# Designing a minibinder for a Eubacterium HRDC domain-containing protein

The site on this HRDC domain-containing protein from Eubacterium poses a problem of mixed chemistry. Its helices and loops present aliphatic and aromatic side chains among charged groups and exposed backbone. A binder has to cover the greasy parts while compensating polar groups for the water they lose.

The target sequence is: MSIKNNDELIAQAVNEYEKSIVKILLLCVDNLEFGLGINKLVQILKGSQTKFITDFSLQNNIGFSLLKQFSKNDIEYIINILTQTEYLDKQVYKNGFGDIYKVGIKGYALLEKDLPLEVSFIDAITECDFIEFDSTEIMLYEKLRALRYQIAKENDYPAYAICGDLALRKMTKALPENQEEMLEIKGIGPSFVEKYADRFISVIKQFKFDE

The starting design is a helical minibinder of 94 residues: MRLEDFFDFLRENADDYFYERLEEIFRRHPRVAEIALDYLAQLLRFGWPDDEIDPIFEARFENFLFNYFPEDRDFFERNFDRILRLFLEFVYRR

The two are predicted to dock like this:
């Protein structure tokens, strides 16, 4: 089994994530009763509670708050790429003080037929904390994910109540071997360290030993 | 994710009344439900960088349910924790 197969799997996963983001953005635009410019679209997608959003009940839009993890600049960059590649259609609306956006021909095709996404933007987004793994790191990550699931079942909790997925990914990279190192991981707090950290540390140590 | 895979999971892991009600709701807009649920599943897998991941995800899941299916708000309000738990169990099943 070659490393190329793992790189292809990672690239496919990134592409599917990008496609899911684009589909949400396209649904947001398609759900609008009238065209909006880029600033208002960003407000909807980030879940802003401005007077405009409230006055037009845009908090009820399908895409409201779903892209909050992205900065304004990142969402604008995505919108611009989608416009350049015909997933969105930008129309000049001089009476409305600027450009408005509608779903473009490739956007409707993507929504209707689930076609491959022909753009890439995650690498260009400077505030994206996407963590790439090699094949060994994928193996450890899956072991940590399985442990989280086991602990969640033991406590009748959903898995995210144990820790977030980003925390698992950071554990896979940082390989914490004690409670103090574990506490340094973003998304890990004193409660996790007191209750669960030793079990995760044990898995990490065993994985390193077996290498 | 496929919406049918989630329905198969629900069929195995929830009582018939709850499963059938939820399936009926999602089947009114199955493509939209599949797109939104797939995005939410991808978000959980990629773990977006925010110290408030847990509250932010829950709010996004709630917004999806209430905004896509406003006529069923009472059902979702009464069953939100259960629906969220089943969805997370489905996503983290592996």
């Amino acid at each position: 089994m070659s490393i190329k197969n793992n790189d292809e799997l990672i690239a496919q996963a990134v592409n599917e994530y990008e496609k899911s983001i684009v589909k949400i953005l396209l649904l947001c635009v398609d759900n609008l009763e009238f065209g909006l410019g880029i600033n208002k679209l960003v407000q909807i997608l980030k879940g802003s509670q401005t007077k405009f959003i409230t006055d037009f009940s845009l908090q009820n839009n399908i895409g409201f708050s779903l892209l909050k993890q992205f900065s304004k600049n990142d969402i604008e960059y995505i919108i611009n790429i989608l416009t350049q590649t015909e997933y969105l259609d930008k129309q000049v609306y001089k009476n409305g003080f600027g450009d408005i956006y509608k779903v473009g021909i490739k956007g409707y095709a993507l929504l209707e037929k689930d076609l491959p996404l022909e753009v890439s933007f995650i690498d260009a987004i400077t505030e994206c904390d996407f963590i790439e793994f090699d094949s060994t790191e994928i193996m450890l990550y899956e072991k940590l994910r399985a442990l989280r699931y086991q602990i969640a079942k033991e406590n009748d909790y959903p898995a995210y109540a144990i820790c977030g997925d980003l925390a698992l990914r950071k554990m896979t990279k940082a390989l914490p071997e004690n409670q103090e190192e574990m506490l340094e991981i973003k998304g890990i707090g004193p409660s996790f360290v007191e209750k669960y950290a030793d079990r995760f540390i044990s898995v990490i140590k065993q994985f390193k030993f077996d290498e | 994710m496929r919406l049918e895979d989630f329905f198969d999971f629900l069929r195995e892991n929830a009582d018939d009344y709850f499963y059938e009600r939820l399936e009926e709701i999602f089947r009114r807009h199955p493509r939209v439900a599949e797109i939104a649920l797939d995005y939410l599943a991808q978000l959980l897998r990629f773990g977006w960088p925010d110290d408030e991941i847990d509250p932010i995800f829950e709010a996004r899941f709630e917004n999806f349910l209430f905004n896509y299916f406003p006529e069923d708000r009472d059902f979702f309000e009464r069953n939100f924790d259960r629906i969220l738990r089943l969805f997370l169990e489905f996503v983290y099943r592996r």

All structures and changes in binding described here are computed predictions, with no measurement behind them. Each trial makes a mutation in the working design, the best design up to that point, and is judged against it.

## Trial 1: I35E

I35E, in binder helix 3, is predicted to diminish binding severely. Ile35 rests against the target's Lys23 and Leu27, whereas the glutamate variant cannot be placed on the target with any certainty. A likely reason is the cost of burying a carboxylate against leucine, which the nearby lysine apparently does not repay. Ile35 stays.

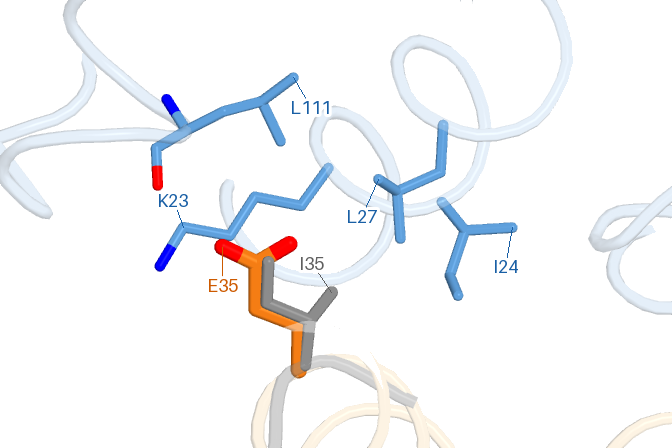
I35E, with the variant laid onto the earlier pose, shows the old side chain in gray, the new one in orange, and target Lys23, Ile24, Leu27 and Leu111 in blue. Throughout, dashed lines are the polar contacts of just the one model drawn; only those that persist from model to model count as bonds in the text.

## Trial 2: R60Q

Predicted affinity increases with R60Q, in binder helix 4. Arg60 lies against target Leu66 and hydrogen-bonds to target Gln69. Glutamine keeps both interactions and adds hydrogen bonds to the target backbone at Ser65 and Leu66. Its shorter, neutral side chain can both donate and accept, which probably suits this loop's exposed peptide groups.

The binder also shifts, taking its Arg45 away from target Arg145 and its Tyr92 off target Arg148, so the gain may not be wholly local. R60Q enters the working design.

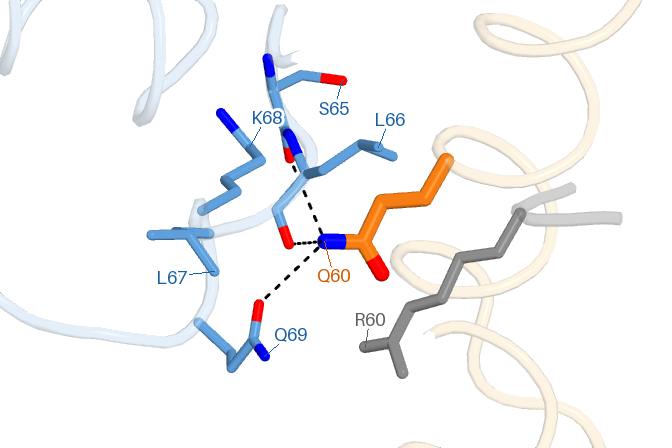
R60Q is shown beside the target loop from Ser65 to Gln69.

## Trial 3: F46I

F46I, in binder helix 3, is expected to hurt. Both phenylalanine and isoleucine lean on target Tyr17, although the binder moves, so the contacts alone do not explain the loss. A short, branched side chain may cover the tyrosine less well than a flat ring does. Phe46 is retained.

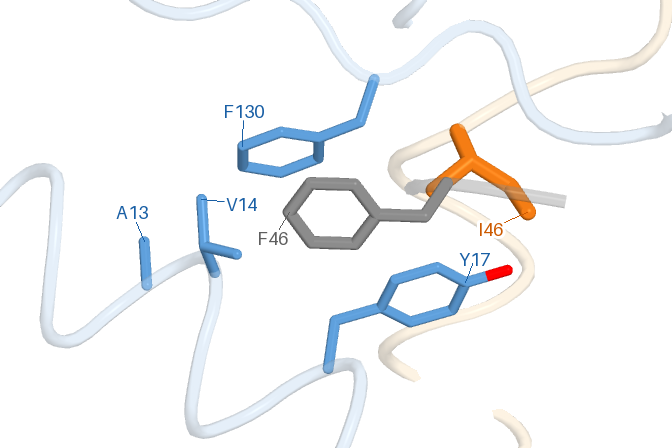
F46I appears with target Ala13, Val14, Tyr17 and Phe130.

## Trial 4: L43R

L43R, also in helix 3, is predicted to stabilize the complex. Leu43 only grazes the target's Tyr17 and Gln69, while arginine settles against Gln69. Its longer reach and polar tip plausibly make it a better neighbor for that amide. The gain comes despite a shift that returns binder Arg45 to the vicinity of target Arg145. The working design now carries R60Q and L43R.

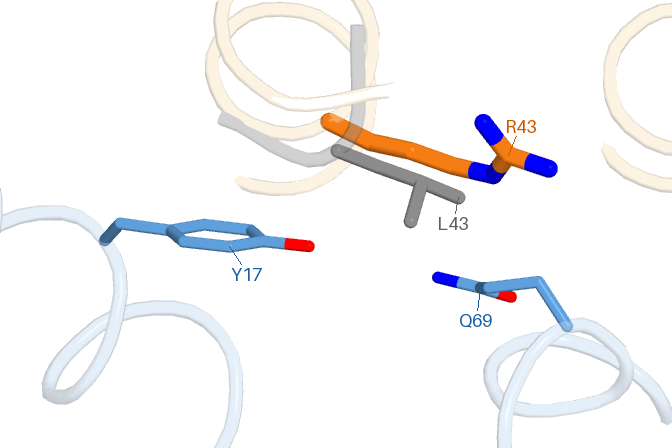
L43R is drawn with target Tyr17 and Gln69.

## Trial 5: R93M

Predicted affinity is essentially unchanged by R93M, in the binder's C-terminal tail. Arg93 brushes target Tyr149, and methionine makes fuller contact with the ring. Methionine generally pairs well with aromatics, but a contact so near the chain end may be too mobile to count for much. The mutation is not kept.

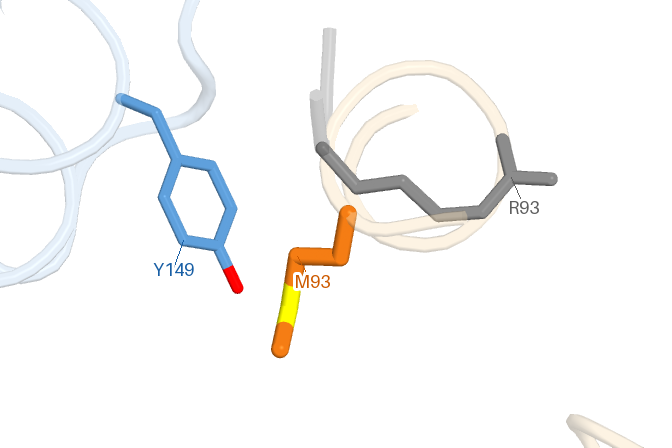
R93M is shown next to target Tyr149.

## Trial 6: D51E

D51E, in the binder loop between helices 3 and 4, is expected neither to help nor to hurt. Asp51 skims target Gly187 and Ile188, and the longer glutamate finds no lasting partner. The backbone hydrogen bond between binder Arg94 and target Arg145 also disappears, suggesting that neither interaction contributes much. Asp51 remains.

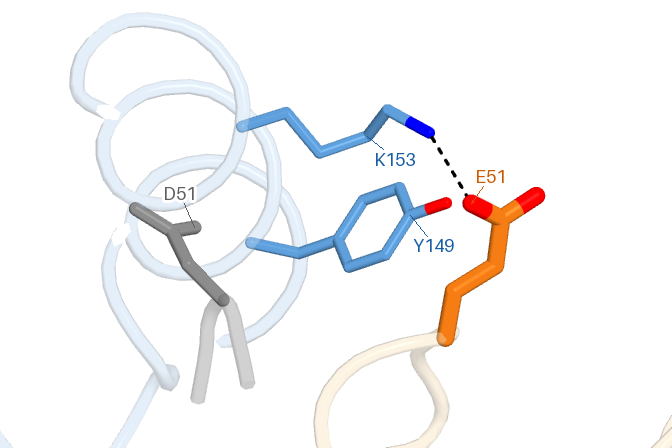
D51E, with the old binder laid onto the new pose, appears with target Tyr149 and Lys153.

## Trial 7: P49D

In the same loop, P49D leaves the predicted stability of the complex about where it was. A glancing contact with target Leu166 gives way to an equally faint one with target Lys186. Aspartate could in principle pair with that lysine, but no salt bridge forms in the model. The working design keeps Pro49.

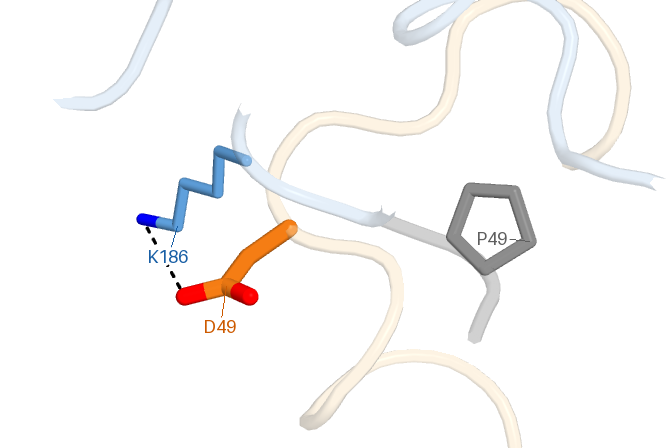
P49D is shown with target Lys186, the old binder overlaid on the new pose.

## Trial 8: F46R

F46R, in helix 3, has little effect on predicted binding. In the working design, Phe46 nestles among target Ala13, Tyr17 and Phe130. Arginine keeps the Tyr17 contact, reaches target Ile122 and forms a salt bridge with target Glu127. The binder shifts, and its Arg94 loses the backbone hydrogen bond to target Arg145.

The new interactions seem to offset the lost ones, perhaps helped by a flat guanidinium group that can partly stand in for a ring. With no net gain, Phe46 stays.

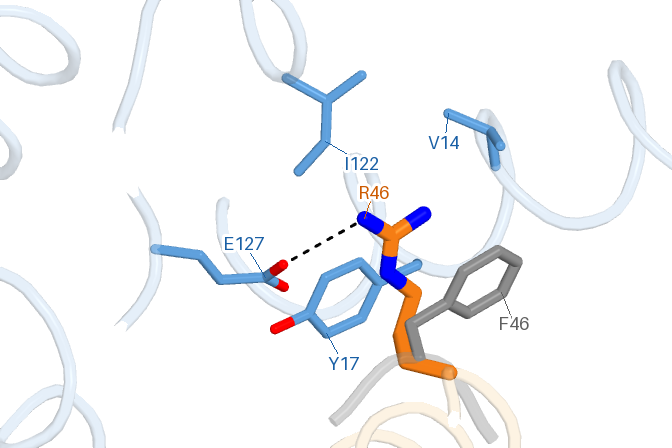
F46R, with the old binder laid onto the new pose, is drawn with target Val14, Tyr17, Ile122 and Glu127.

## Trial 9: I53M

The complex is predicted to be about as stable with I53M, in the loop before binder helix 4. Ile53 sits against target Tyr160, while methionine has no persistent contact. Elsewhere, binder Ile56 meets target Gln69 and the bond from binder Arg94 to target Arg145 is lost. These small changes may cancel, and the mutation is dropped.

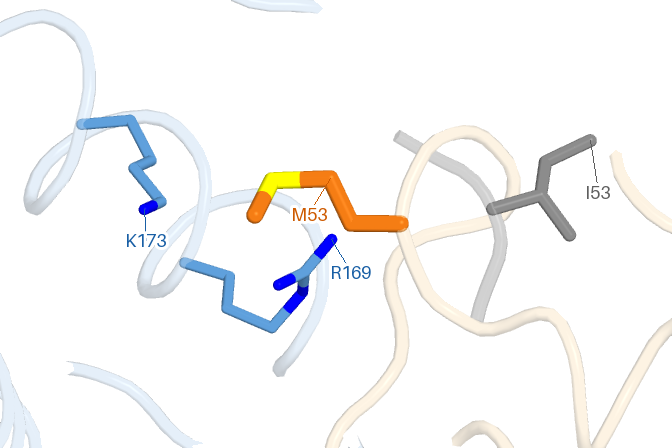
I53M appears with target Arg169 and Lys173, the old binder superimposed on the new pose.

## Trial 10: R93W

R93W, in the tail, is predicted neither to boost nor to diminish binding. Arginine's light touch on target Tyr149 is lost, and tryptophan takes no steady hold despite its large surface. Binder Arg45 also moves away from target Arg145, with no evident benefit. As with methionine, added hydrophobicity here seems to offer little, and Arg93 remains.

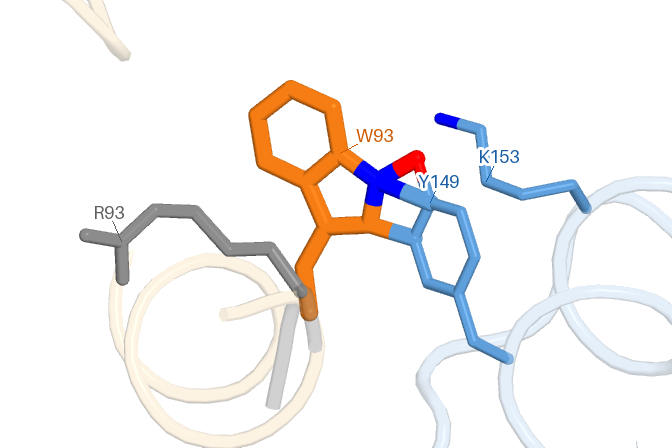
R93W is shown with target Tyr149 and Lys153.

## Trial 11: Y39F

Y39F, in helix 3, is predicted to destabilize the complex. Tyr39 fits among the target's Ser20, Ile21, Ile24, Leu66 and Leu67, and hydrogen-bonds to Gln69 and the backbone of Leu66. Phenylalanine preserves the packing but lacks the hydroxyl for those bonds, which is the likeliest cause of the loss.

Binder Gln60 also loses its bond to the target's Ser65 backbone, as does binder Arg94 to target Arg145. New contacts from binder Trp48, Asn63 and Asn67 to target Cys128, Ser65 and Gln59, respectively, do not make up the difference. Tyr39 is retained.

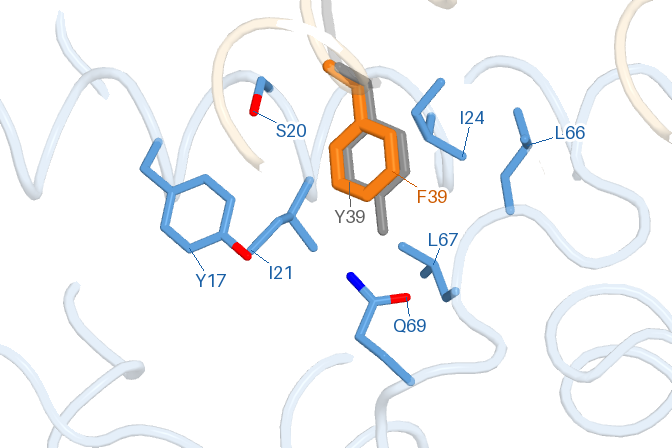
Y39F is drawn among target Tyr17, Ser20, Ile21, Ile24, Leu66, Leu67 and Gln69.

## Trial 12: R45Q

With R45Q, in helix 3, predicted affinity holds roughly steady. Arg45 places a positive charge near target Arg145. Glutamine removes it and makes a backbone hydrogen bond to target Arg169, while binder Ile56 gains contact with target Gln69. The repulsion may be weak to begin with, since flexible arginines can be screened by water. The mutation is not carried forward.

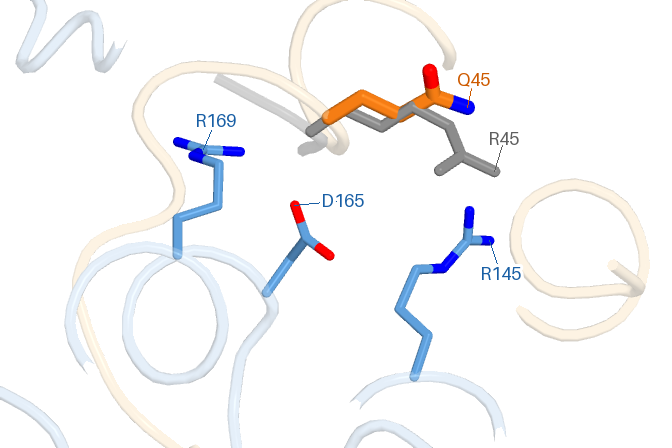
R45Q appears with target Arg145, Asp165 and Arg169.

## Trial 13: F46L

Predicted affinity decreases with F46L, in helix 3. Leucine still meets target Tyr17 and Phe130 but gives up phenylalanine's contact with Ala13. The binder shifts and its Arg94 bond to target Arg145 breaks, though that also happens in neutral trials. Since leucine and isoleucine both fall short while arginine holds level, reach or flatness may matter more here than hydrophobicity alone. Phe46 stays.

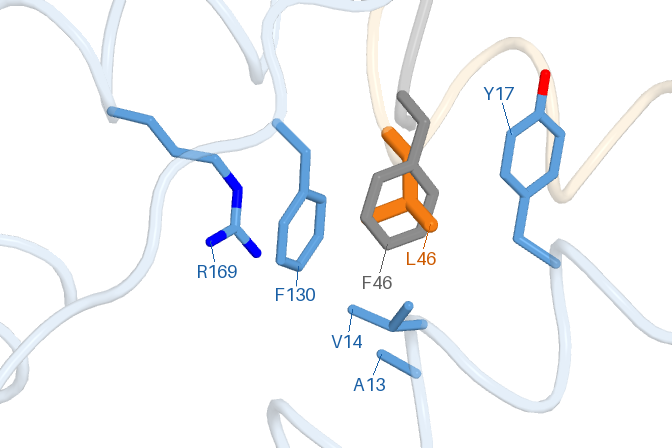
F46L is shown with target Ala13, Val14, Tyr17, Phe130 and Arg169.

## Trial 14: P49E

P49E, in the loop after helix 3, is expected to make little difference. Proline's marginal contact with target Leu166 becomes a marginal one with target Gly187. As the binder moves, its Phe46 leaves target Phe130, and both its Arg45 and Arg94 disengage from target Arg145. Like aspartate, glutamate finds no salt bridge, which may be why it adds nothing. Pro49 remains.

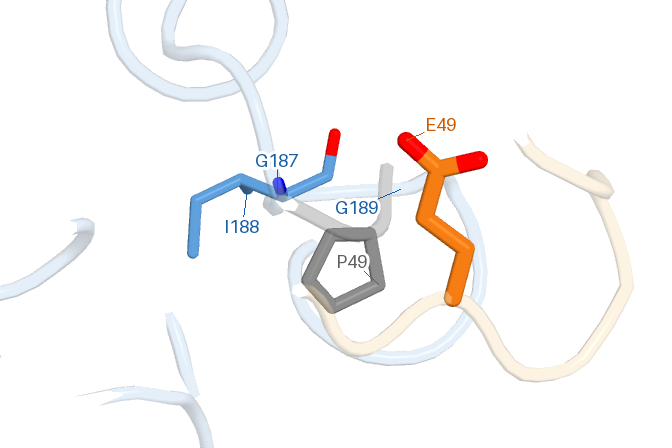
P49E, with the old binder laid onto the new pose, appears with target Gly187, Ile188 and Gly189.

## Trial 15: Y92W

Y92W, in binder helix 5, is predicted neither to stabilize nor to destabilize the complex. Tyr92 lies against target Arg148, Tyr160 and Asp165. In a shifted pose, tryptophan keeps Tyr160 and Asp165 but loses Arg148. This patch appears to accept either aromatic without rewarding the larger one, and the working design keeps Tyr92.

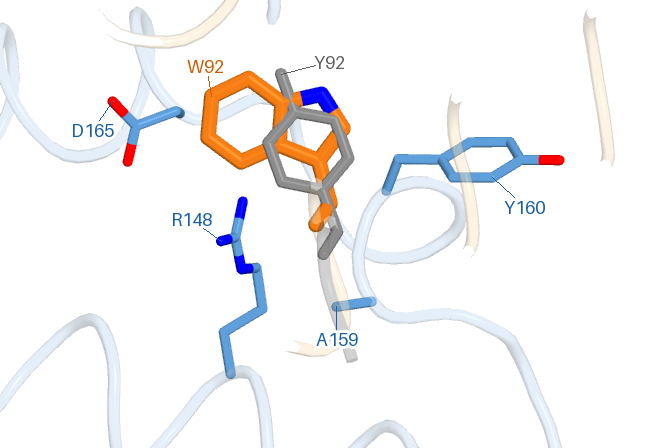
Y92W is drawn with target Arg148, Ala159, Tyr160 and Asp165.

## Trial 16: R94L

R94L, at the binder's C terminus, leaves predicted affinity much the same. Leucine trades the backbone hydrogen bond to target Arg145 for packing against Arg145 and Tyr149, and binder Gln42 gains contact with target Glu16. The exchange looks roughly even, as might be expected of a flexible chain end. Arg94 is retained.

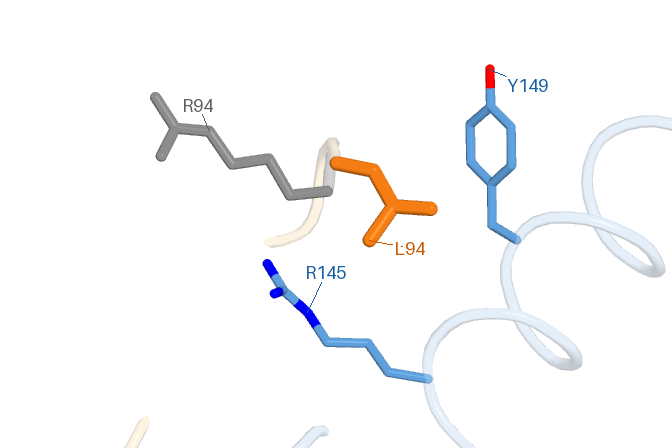
R94L is shown beside target Arg145 and Tyr149.

## The final design

The best design overall carries R60Q and L43R, which together are predicted to boost binding greatly over the start. Its interface is modelled with confidence.

Its sequence is: MRLEDFFDFLRENADDYFYERLEEIFRRHPRVAEIALDYLAQRLRFGWPDDEIDPIFEAQFENFLFNYFPEDRDFFERNFDRILRLFLEFVYRR

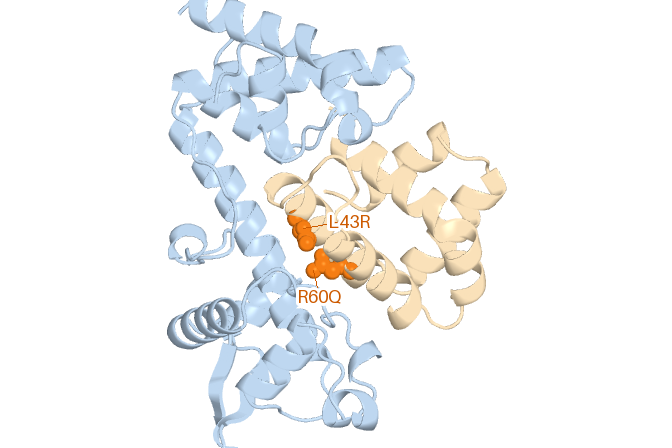
The whole final complex shows the target in pale blue and the binder in pale orange, with the side chains changed by L43R and R60Q as orange spheres.

## What this target wants from a binder

The predictions favor an interface carried by binder helices 3 and 4, with nonpolar packing along the target helix from Ala13 to Leu27 and polar partners for the target loop from Ser65 to Gln69. Binder Tyr39 links these regions, supplying both a ring and a hydroxyl. At binder position 60, the preferred residue is glutamine, whose amide can bond to the loop's backbone. At position 43, the long, polar arginine that reaches target Gln69 is favored over leucine. Position 35 is best left hydrophobic, and position 46 appears to suit a long side chain with a flat end, either phenylalanine or an arginine with an acidic partner.

The changes to avoid, according to the predictions, are an acid at binder position 35, loss of the hydroxyl at 39, and a branched aliphatic residue at 46. The substitutions tried at binder positions 45, 49, 51, 53 and 92 to 94 hardly alter predicted binding, even when they add a contact or remove a like-charge pairing. The modelled gains come from positions facing the target loop around Leu66 and Gln69.